# Side-chain swaps in a minibinder against a Streptomyces polyketide cyclase

A phenylalanine on a β-strand, set between an arginine and a glutamate in the nearby sequence, marks the site studied here. The target is a polyketide cyclase from an unclassified Streptomyces, possibly a single domain of it, and the binder is a helical protein of 93 residues. All structures and binding effects are model predictions, not experimental findings.

Target sequence: MTTDTIAPAQPRSWTFLDKESGDPLSFTCMPGCVIRHDIVDADQKKHPDDIMCWTRPNGAPRLPVDSRGFPEDVSVLSAHIEVKPLATSMADRLPHVNLEIVEDQHIVGLDPDSLAMVIDVLARQLDALRRTRADLVRLRAEHLGQLAPEGVRR

Starting binder: MDREEFEKAFRLLRRMAKKAPEFEKEMRAEMQKKFGLDSEAAKELYELAMKGDVEEVFEFLRKHMPGRSPDDIQYRFYRLIKRVARHWMIEDR

Folding the sequences together gives this model.
């Protein structure tokens, strides 16, 4: 957990075109939003439910993931806070987290209690992975001992 | 892969190329890394992508990756475009 307080950025406002009516609509970004609304939304025809504001995604570790024979370092467990200022649902208008487990696989719309539950699940799985590593060390030692005569083996 | 999501991401990237002077250099570097291309081939791929004819892009990539299935090449290009679009819709440092 960081001890730094994020200073609020000055709110910015943007105008786009309602996709159904063609009328101009406006919204004010959430403080700290990093979406380039000038390029993504301004003067575009969009449904109001599609307007979204994000905090900067947290820095997530990159891991080598092999996908269809193309290994690539991808971010895992990247998360950002989102607000959809014009969404029909009040839950979407409140700040929530979108968590990207691995590239393009998301858990969306997490409130604080739901995020805490996800964190607990992941933490338990990390403990399980540590036990698997310990088993691997033991099994590797057993296999090497079965293969090698005593000597200066490394 | 959702073709509609790809097309939206691709249009955003081409708009970004017109508005952000540093975009080409960074996009070419990503293309070079993602497809194992030298710098000249990455430049050529970038220019083909900015023309907007996806079939020319796939033909170019198939020639540079002859040991790979066309479906896997297509999948990798779609992923690149979606990832870069998401990165570039965020204000950067």
């Amino acid at each position: 957990m960081t001890t730094d307080t994020i200073a609020p950025a000055q709110p910015r406002s943007w105008t786009f075109l309602d996709k159904e009516s063609g009328d101009p609509l406006s919204f004010t970004c959430m403080p700290g939003c990093v979406i380039r609304h000038d390029i993504v939304d301004a003067d575009q025809k969009k449904h109001p439910d599609d307007i979204m504001c994000w905090t900067r995604p947290n820095g997530a570790p990159r891991l080598p993931v092999d996908s269809r024979g193309f290994p690539e370092d991808v971010s895992v467990l990247s998360a950002h806070i989102e607000v959809k200022p014009l969404a029909t649902s009040m839950a979407d208008r409140l700040p929530h987290v979108n968590l990207e487990i691995v590239e393009d696989q998301h858990i969306v719309g997490l409130d604080p209690d739901s995020l805490a539950m996800v964190i607990d699940v992941l933490a338990r799985q990390l403990d399980a992975l540590r036990r698997t590593r310990a088993d691997l060390v033991r099994l590797r030692a057993e296999h090497l001992g079965q293969l090698a005569p005593e000597g200066v083996r490394r | 892969m959702d073709r509609e999501e790809f097309e939206k991401a691709f249009r955003l990237l081409r708009r970004m190329a017109k508005k952000a002077p540093e975009f080409e250099k960074e996009m070419r570097a990503e293309m070079q890394k993602k497809f194992g291309l030298d710098s000249e081939a990455a430049k050529e791929l970038y220019e083909l992508a900015m023309k907007g004819d996806v079939e020319e892009v796939f033909e170019f990539l198939r020639k540079h990756m002859p040991g790979r299935s066309p479906d896997d090449i297509q999948y990798r290009f779609y992923r690149l475009i979606k990832r870069v679009a998401r990165h570039w819709m965020i204000e950067d440092r």

Each step alters the baseline, the best design so far. Residues belong to the binder unless assigned to the target.

## Step 1: Arg76 to Met, Arg86 to Lys

In helix 5, Arg76 packs against target Phe70, hydrogen-bonds to its backbone and pairs with target Glu72. Arg86 rests on target Trp54 and pairs with target Glu100.

For predicted binding, the swaps are beneficial, and they form the new baseline. Met76 retains only the packing, while Lys86 keeps both contacts. Arg15 gains hydrogen bonds to target Val40 and Gln44, which may contribute.

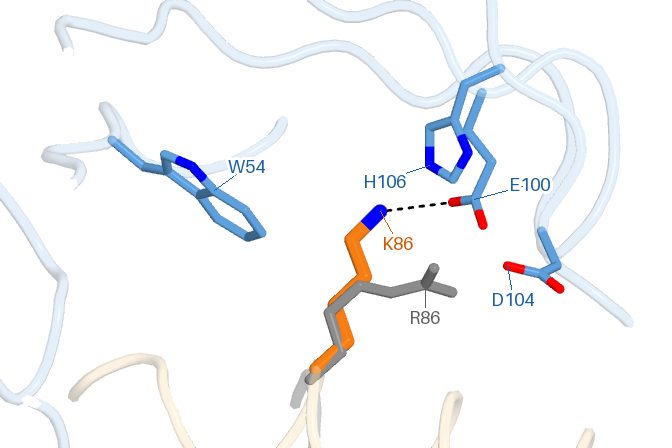
Arg86 to Lys near target Trp54 and Glu100, with the old side chain gray, the new one orange and target residues blue. Throughout, dashed lines are the polar contacts of just the one model drawn; some don't hold up in repeat predictions, and the text doesn't count them.

## Step 2: Lys82 to Arg, Arg83 to Ser, Lys86 to Arg

These helix 5 residues form salt bridges with the target: Lys82 with Asp104, Arg83 with Glu72 and Glu103, and Lys86 with Glu100.

The predicted affinity trails that of the baseline, which stands. Both new arginines preserve their bridges, but Ser83 makes no lasting contact. Removing a positive charge from this acidic patch is the likeliest cost.

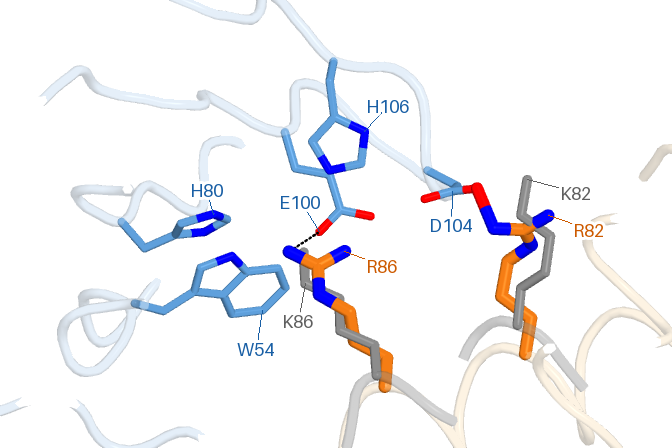
Lys86 to Arg and Lys82 to Arg near target Trp54, Glu100 and Asp104.

## Step 3: Met16 to Phe, Met76 to Asn

Met16, in helix 1, touches target Ile39, and Met76 lies against target Phe70.

With these swaps, modelled binding rises, and both are kept. Phe16 reaches target Arg36 as well as Ile39. Asn76 stays against target Phe70 and hydrogen-bonds to the backbone of target Ser67. Either the broader ring or the new polar anchor could be responsible.

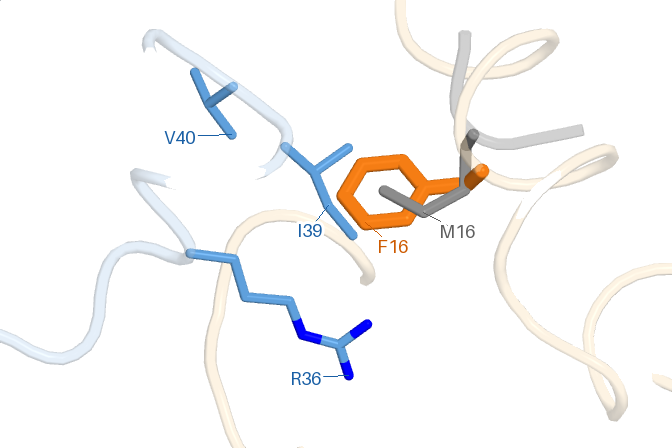
Met16 to Phe near target Arg36, Ile39 and Val40.

## Step 4: Ala20 to Phe, Asp72 to Glu, Asp92 to Pro

Ala20, in a loop, has no stable contact. Asp72, in helix 5, forms a salt bridge with target Arg68, and Asp92, in the tail, grazes target Arg36 and Arg56.

The trio is predicted to improve binding and is carried forward. Phe20 covers target Ile39 and takes over target Arg36 from Phe16. Glu72 touches target Arg68 without the bridge, and Pro92 remains marginal. The added nonpolar packing is a plausible cause, though it is not isolated.

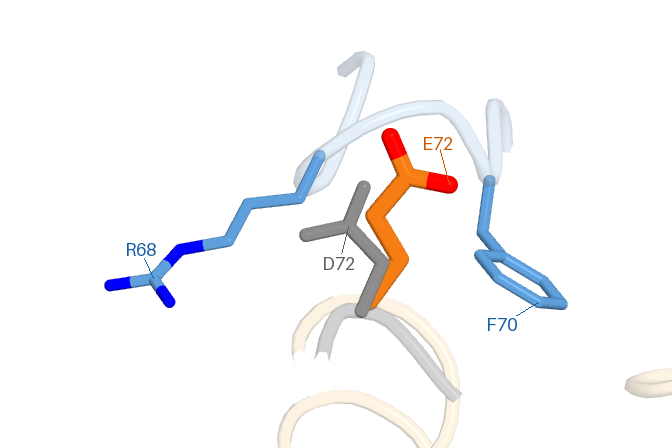
Asp72 to Glu near target Arg68 and Phe70.

## Step 5: Tyr75 to His, Arg93 to Gln

Tyr75, in helix 5, packs against target Ser67 and Arg68. The terminal Arg93 lies against target Arg56, a like charge.

The swaps are roughly neutral for computed binding, and the baseline is retained. His75 hydrogen-bonds to target Ser67, and Gln93 to target Arg56. Such bonds may gain little over those made with water.

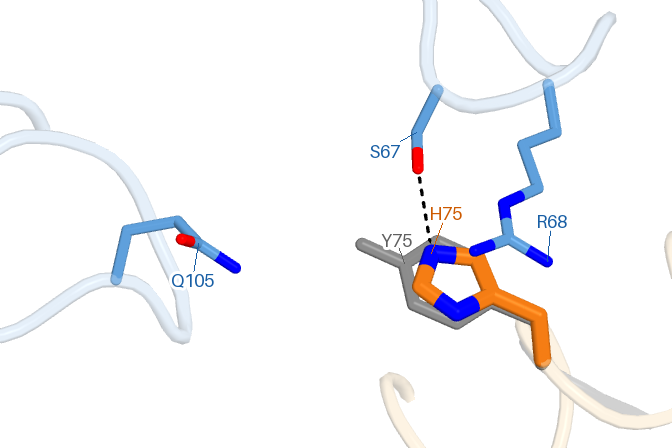
Tyr75 to His near target Ser67, Arg68 and Gln105.

## Step 6: Lys82 to Tyr, Lys86 to Met

Lys82 pairs with target Asp104, while Lys86 pairs with target Glu100 and leans on target Trp54.

The expected affinity falls short of the baseline's, so neither swap is kept. Tyr82 still touches target Asp104, and Met86 only brushes target Trp54. Both salt bridges vanish, as does that between Arg83 and target Glu103, suggesting that neutral bulk cannot replace charge here.

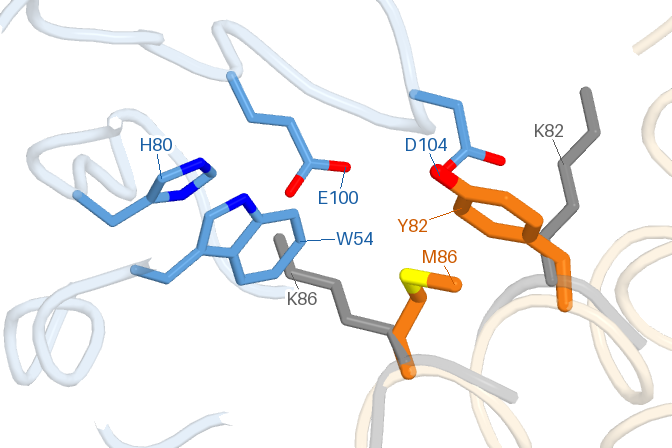
Lys86 to Met and Lys82 to Tyr near target Trp54, Glu100 and Asp104.

## Step 7: Asn76 to Ala, Met89 to Phe

Asn76 bonds to the backbone of target Ser67 and touches target Phe70. Met89, ending helix 5, packs on target Val40 and shares a backbone hydrogen bond with target Arg36.

Predicted binding drops, and the baseline holds. Phe89 adds contacts with target Ile35 and Trp54, but Ala76 cannot make the side-chain hydrogen bond, and Arg83 releases target Glu103. The polar losses may outweigh the extra packing.

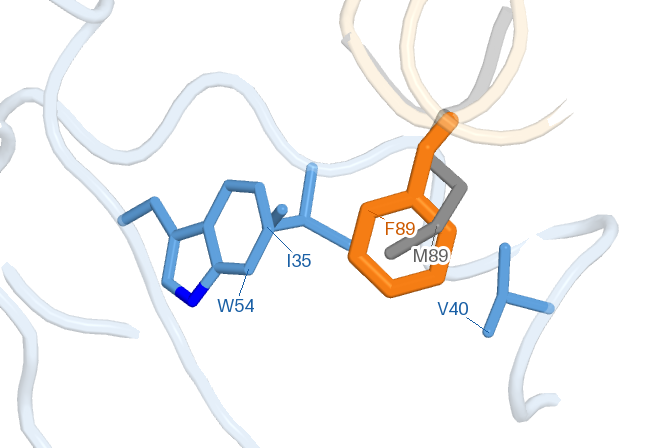
Met89 to Phe near target Ile35, Val40 and Trp54.

## Step 8: Lys34 to Leu, Met89 to Trp

Lys34, in helix 2, forms a salt bridge with target Glu72, and Met89 sits against target Val40.

This pair impairs modelled binding and is set aside. Leu34 shifts to target Phe70, while Trp89 also reaches target Ile35 and Trp54. Arg15 loses its bond to the backbone of target Val40, perhaps because the large indole disturbs the fit nearby.

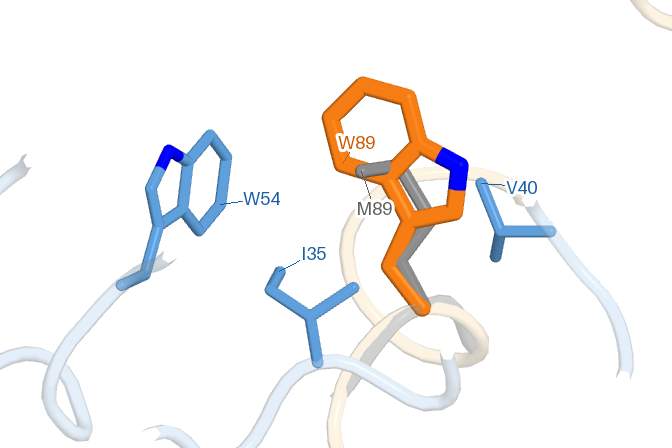
Met89 to Trp near target Ile35, Val40 and Trp54.

## Step 9: Asn76 to Thr, Met89 to Trp

Asn76 contacts target Ser67 and Phe70, and Met89 contacts target Arg36 and Val40.

For predicted binding, the combination is strongly detrimental, leaving the baseline unchanged. Thr76 touches target Phe70 but lacks the bond to target Ser67. Trp89 adds target Trp54, yet Leu12 and Arg15 both lose target Val40. A missing anchor and crowding may compound each other.

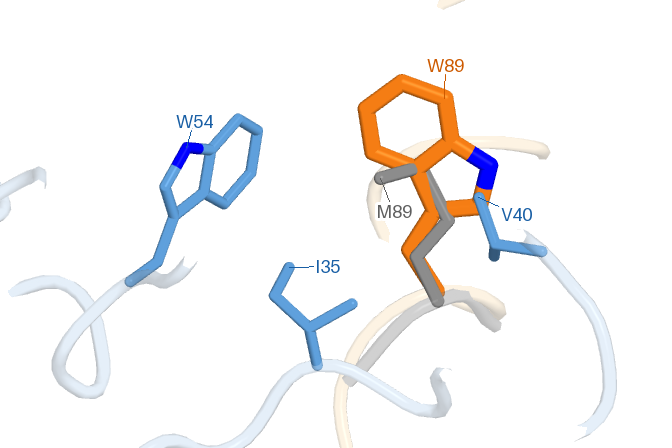
Met89 to Trp, in the variant with Thr76, near target Ile35, Val40 and Trp54.

## Step 10: Phe20 to Trp, Lys34 to Arg, Lys86 to Arg

Phe20 covers target Arg36 and Ile39. Lys34 and Lys86 pair with target Glu72 and Glu100, respectively.

The computed affinity lies far below that of the baseline, which stays. Trp20 keeps the same partners, Arg34 adds a bridge to target Glu103, and Arg86 adds a hydrogen bond to target His106. Although Met89 leaves target Val40, the contacts do not explain so large a decline.

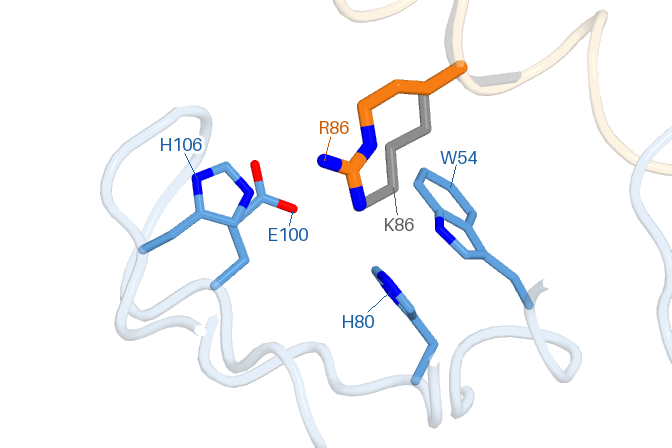
Lys86 to Arg near target Trp54, Glu100 and His106.

## Step 11: Arg15 to Lys, Glu72 to Lys

Arg15, in helix 1, hydrogen-bonds to target Gln44 and to the backbone of target Ile39 and Val40. Binder Glu72 touches target Arg68.

Expected binding falls, and the swaps are discarded. Lys15 holds only target Gln44, probably because one amino group cannot span the acceptors that a guanidinium reaches. Lys72 also places a positive charge against target Arg68.

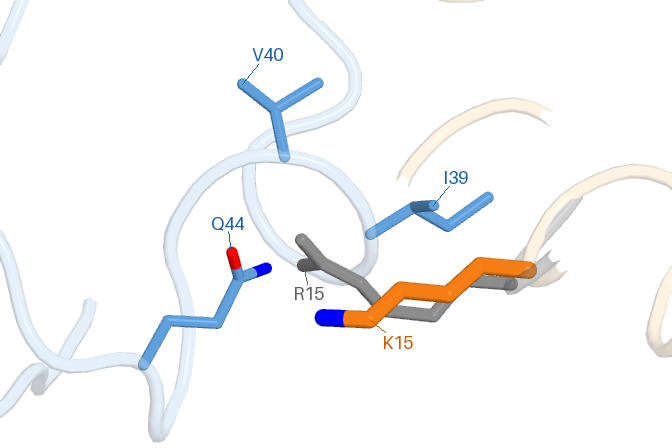
Arg15 to Lys near target Ile39, Val40 and Gln44.

## Step 12: Arg79 to Gln, Trp88 to Gln, Ile90 to Asp

Arg79, in helix 5, bonds to target Ser67 and pairs with target Glu72 and Glu103. The backbone of Trp88 bonds to target Arg36, and Ile90, in the tail, nestles against target Val34, Trp54 and Pro57.

These swaps severely impair predicted binding and are not kept. No reliable binding geometry emerges, so new contacts cannot be assigned. Neutralizing Arg79 and introducing a carboxylate at a hydrophobic patch are both plausible causes.

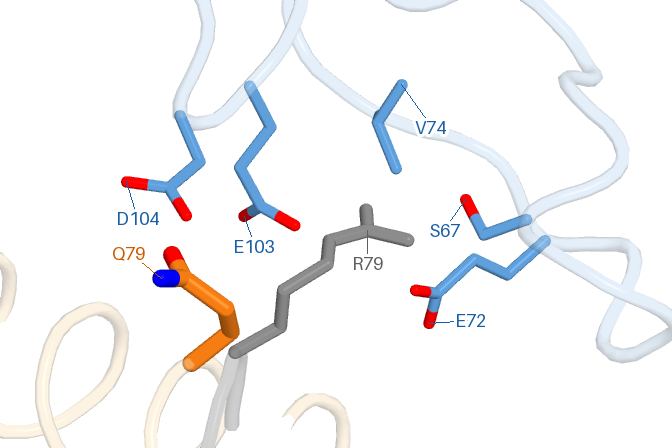
Arg79 to Gln, with the variant laid onto the earlier design's pose, near target Ser67, Glu72 and Glu103.

## Step 13: Phe10 to Ile, Lys34 to Leu

Phe10, in helix 1, makes no persistent target contact, and Lys34 pairs with target Glu72.

The swaps are beneficial for modelled binding and enter the baseline. Ile10 also stays clear of the target, while Leu34 trades the salt bridge for packing on target Phe70. Leucine may suit that ring, which would implicate Trp89 in step 8, although an indirect effect of Ile10 remains possible.

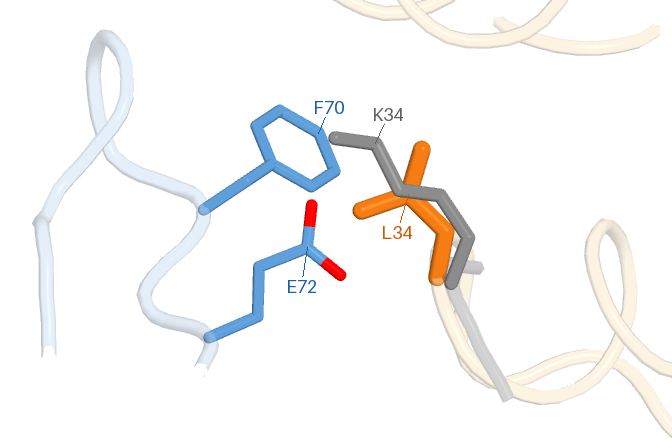
Lys34 to Leu near target Phe70 and Glu72.

## Step 14: Glu72 to Asp, Trp88 to Ser

Binder Glu72 lies against target Arg68, and Trp88 bonds through its backbone to target Arg36.

The predicted affinity trails that of the baseline, which is retained. Asp72 and Ser88 preserve those contacts, but Arg15 loses both bonds to the target backbone and Leu12 leaves target Val40. The tryptophan may help to position helix 1.

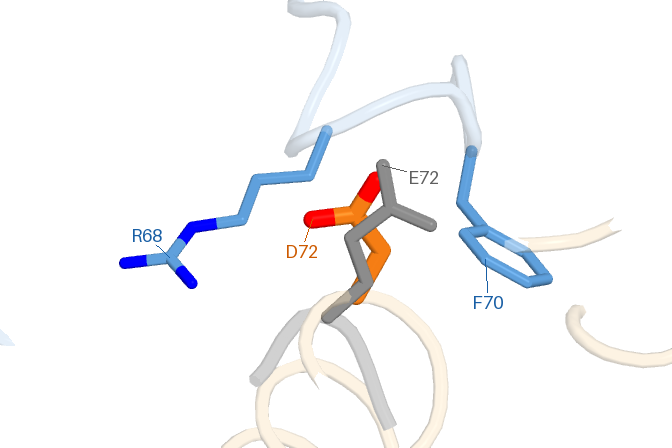
Glu72 to Asp near target Arg68 and Phe70.

## Step 15: Arg15 to Glu, Arg93 to Lys

Arg15 bonds to target Ile39, Val40 and Gln44, and Arg93 rests against target Arg56.

Computed binding drops, and the baseline stands. Lys93 still touches target Arg56, but Glu15 has no stable partner, and Leu12 and Phe16 lose their packing. A carboxylate cannot donate hydrogen bonds to backbone carbonyls, which probably loosens helix 1.

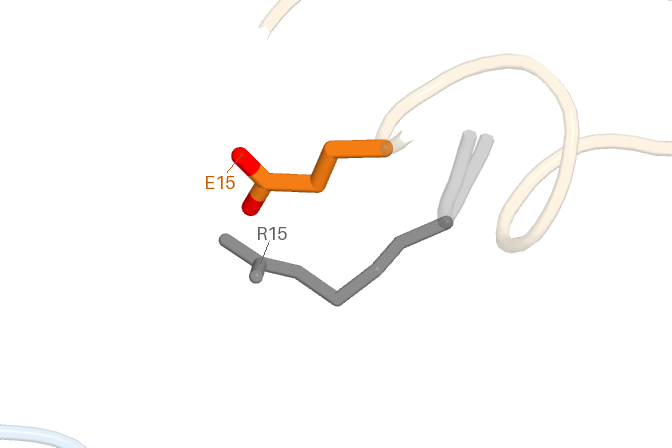
Arg15 to Glu, with the old binder laid onto the new pose and no target residue close enough to be drawn.

## The resulting design

The best design comes from step 13 and carries Ile10, Phe16, Phe20, Leu34, Glu72, Asn76, Lys86 and Pro92. It is predicted to bind far better than the starting binder, with a confidently modelled interface.

Final binder: MDREEFEKAIRLLRRFAKKFPEFEKEMRAEMQKLFGLDSEAAKELYELAMKGDVEEVFEFLRKHMPGRSPDEIQYNFYRLIKRVAKHWMIEPR

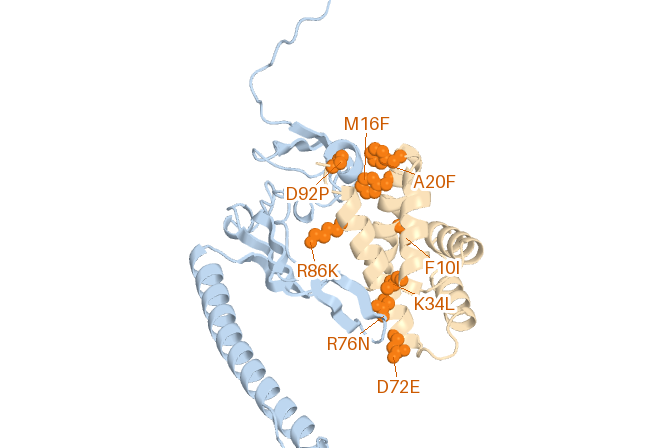
The whole final complex, with the target pale blue, the binder pale orange and side chains that differ from the start as orange spheres.

## What the target wants

Because every step combines swaps, single-position preferences are inferences. The predictions favor positive side chains at binder positions 79, 82, 83 and 86, facing target Glu72, Glu100, Glu103 and Asp104, with lysine preferred at 86. They also favor two hydrogen-bond donors to the target backbone: Arg15 at target Ile39 and Val40, and Asn76 at target Ser67.

Nonpolar packing completes the interface, with Phe16 and Phe20 on target Ile39, Leu34 on target Phe70, Met89 on target Val40, and Ile90 against target Val34, Trp54 and Pro57. Positions 75 and 93 appear tolerant.

The predictions disfavor removing charge from helix 5, replacing Arg15, shrinking Trp88, and placing an aromatic ring at 89 or an acid at 90. Variants with tryptophan at 20 or 89 fare worse in the models, so a larger side chain is no guarantee of a better fit.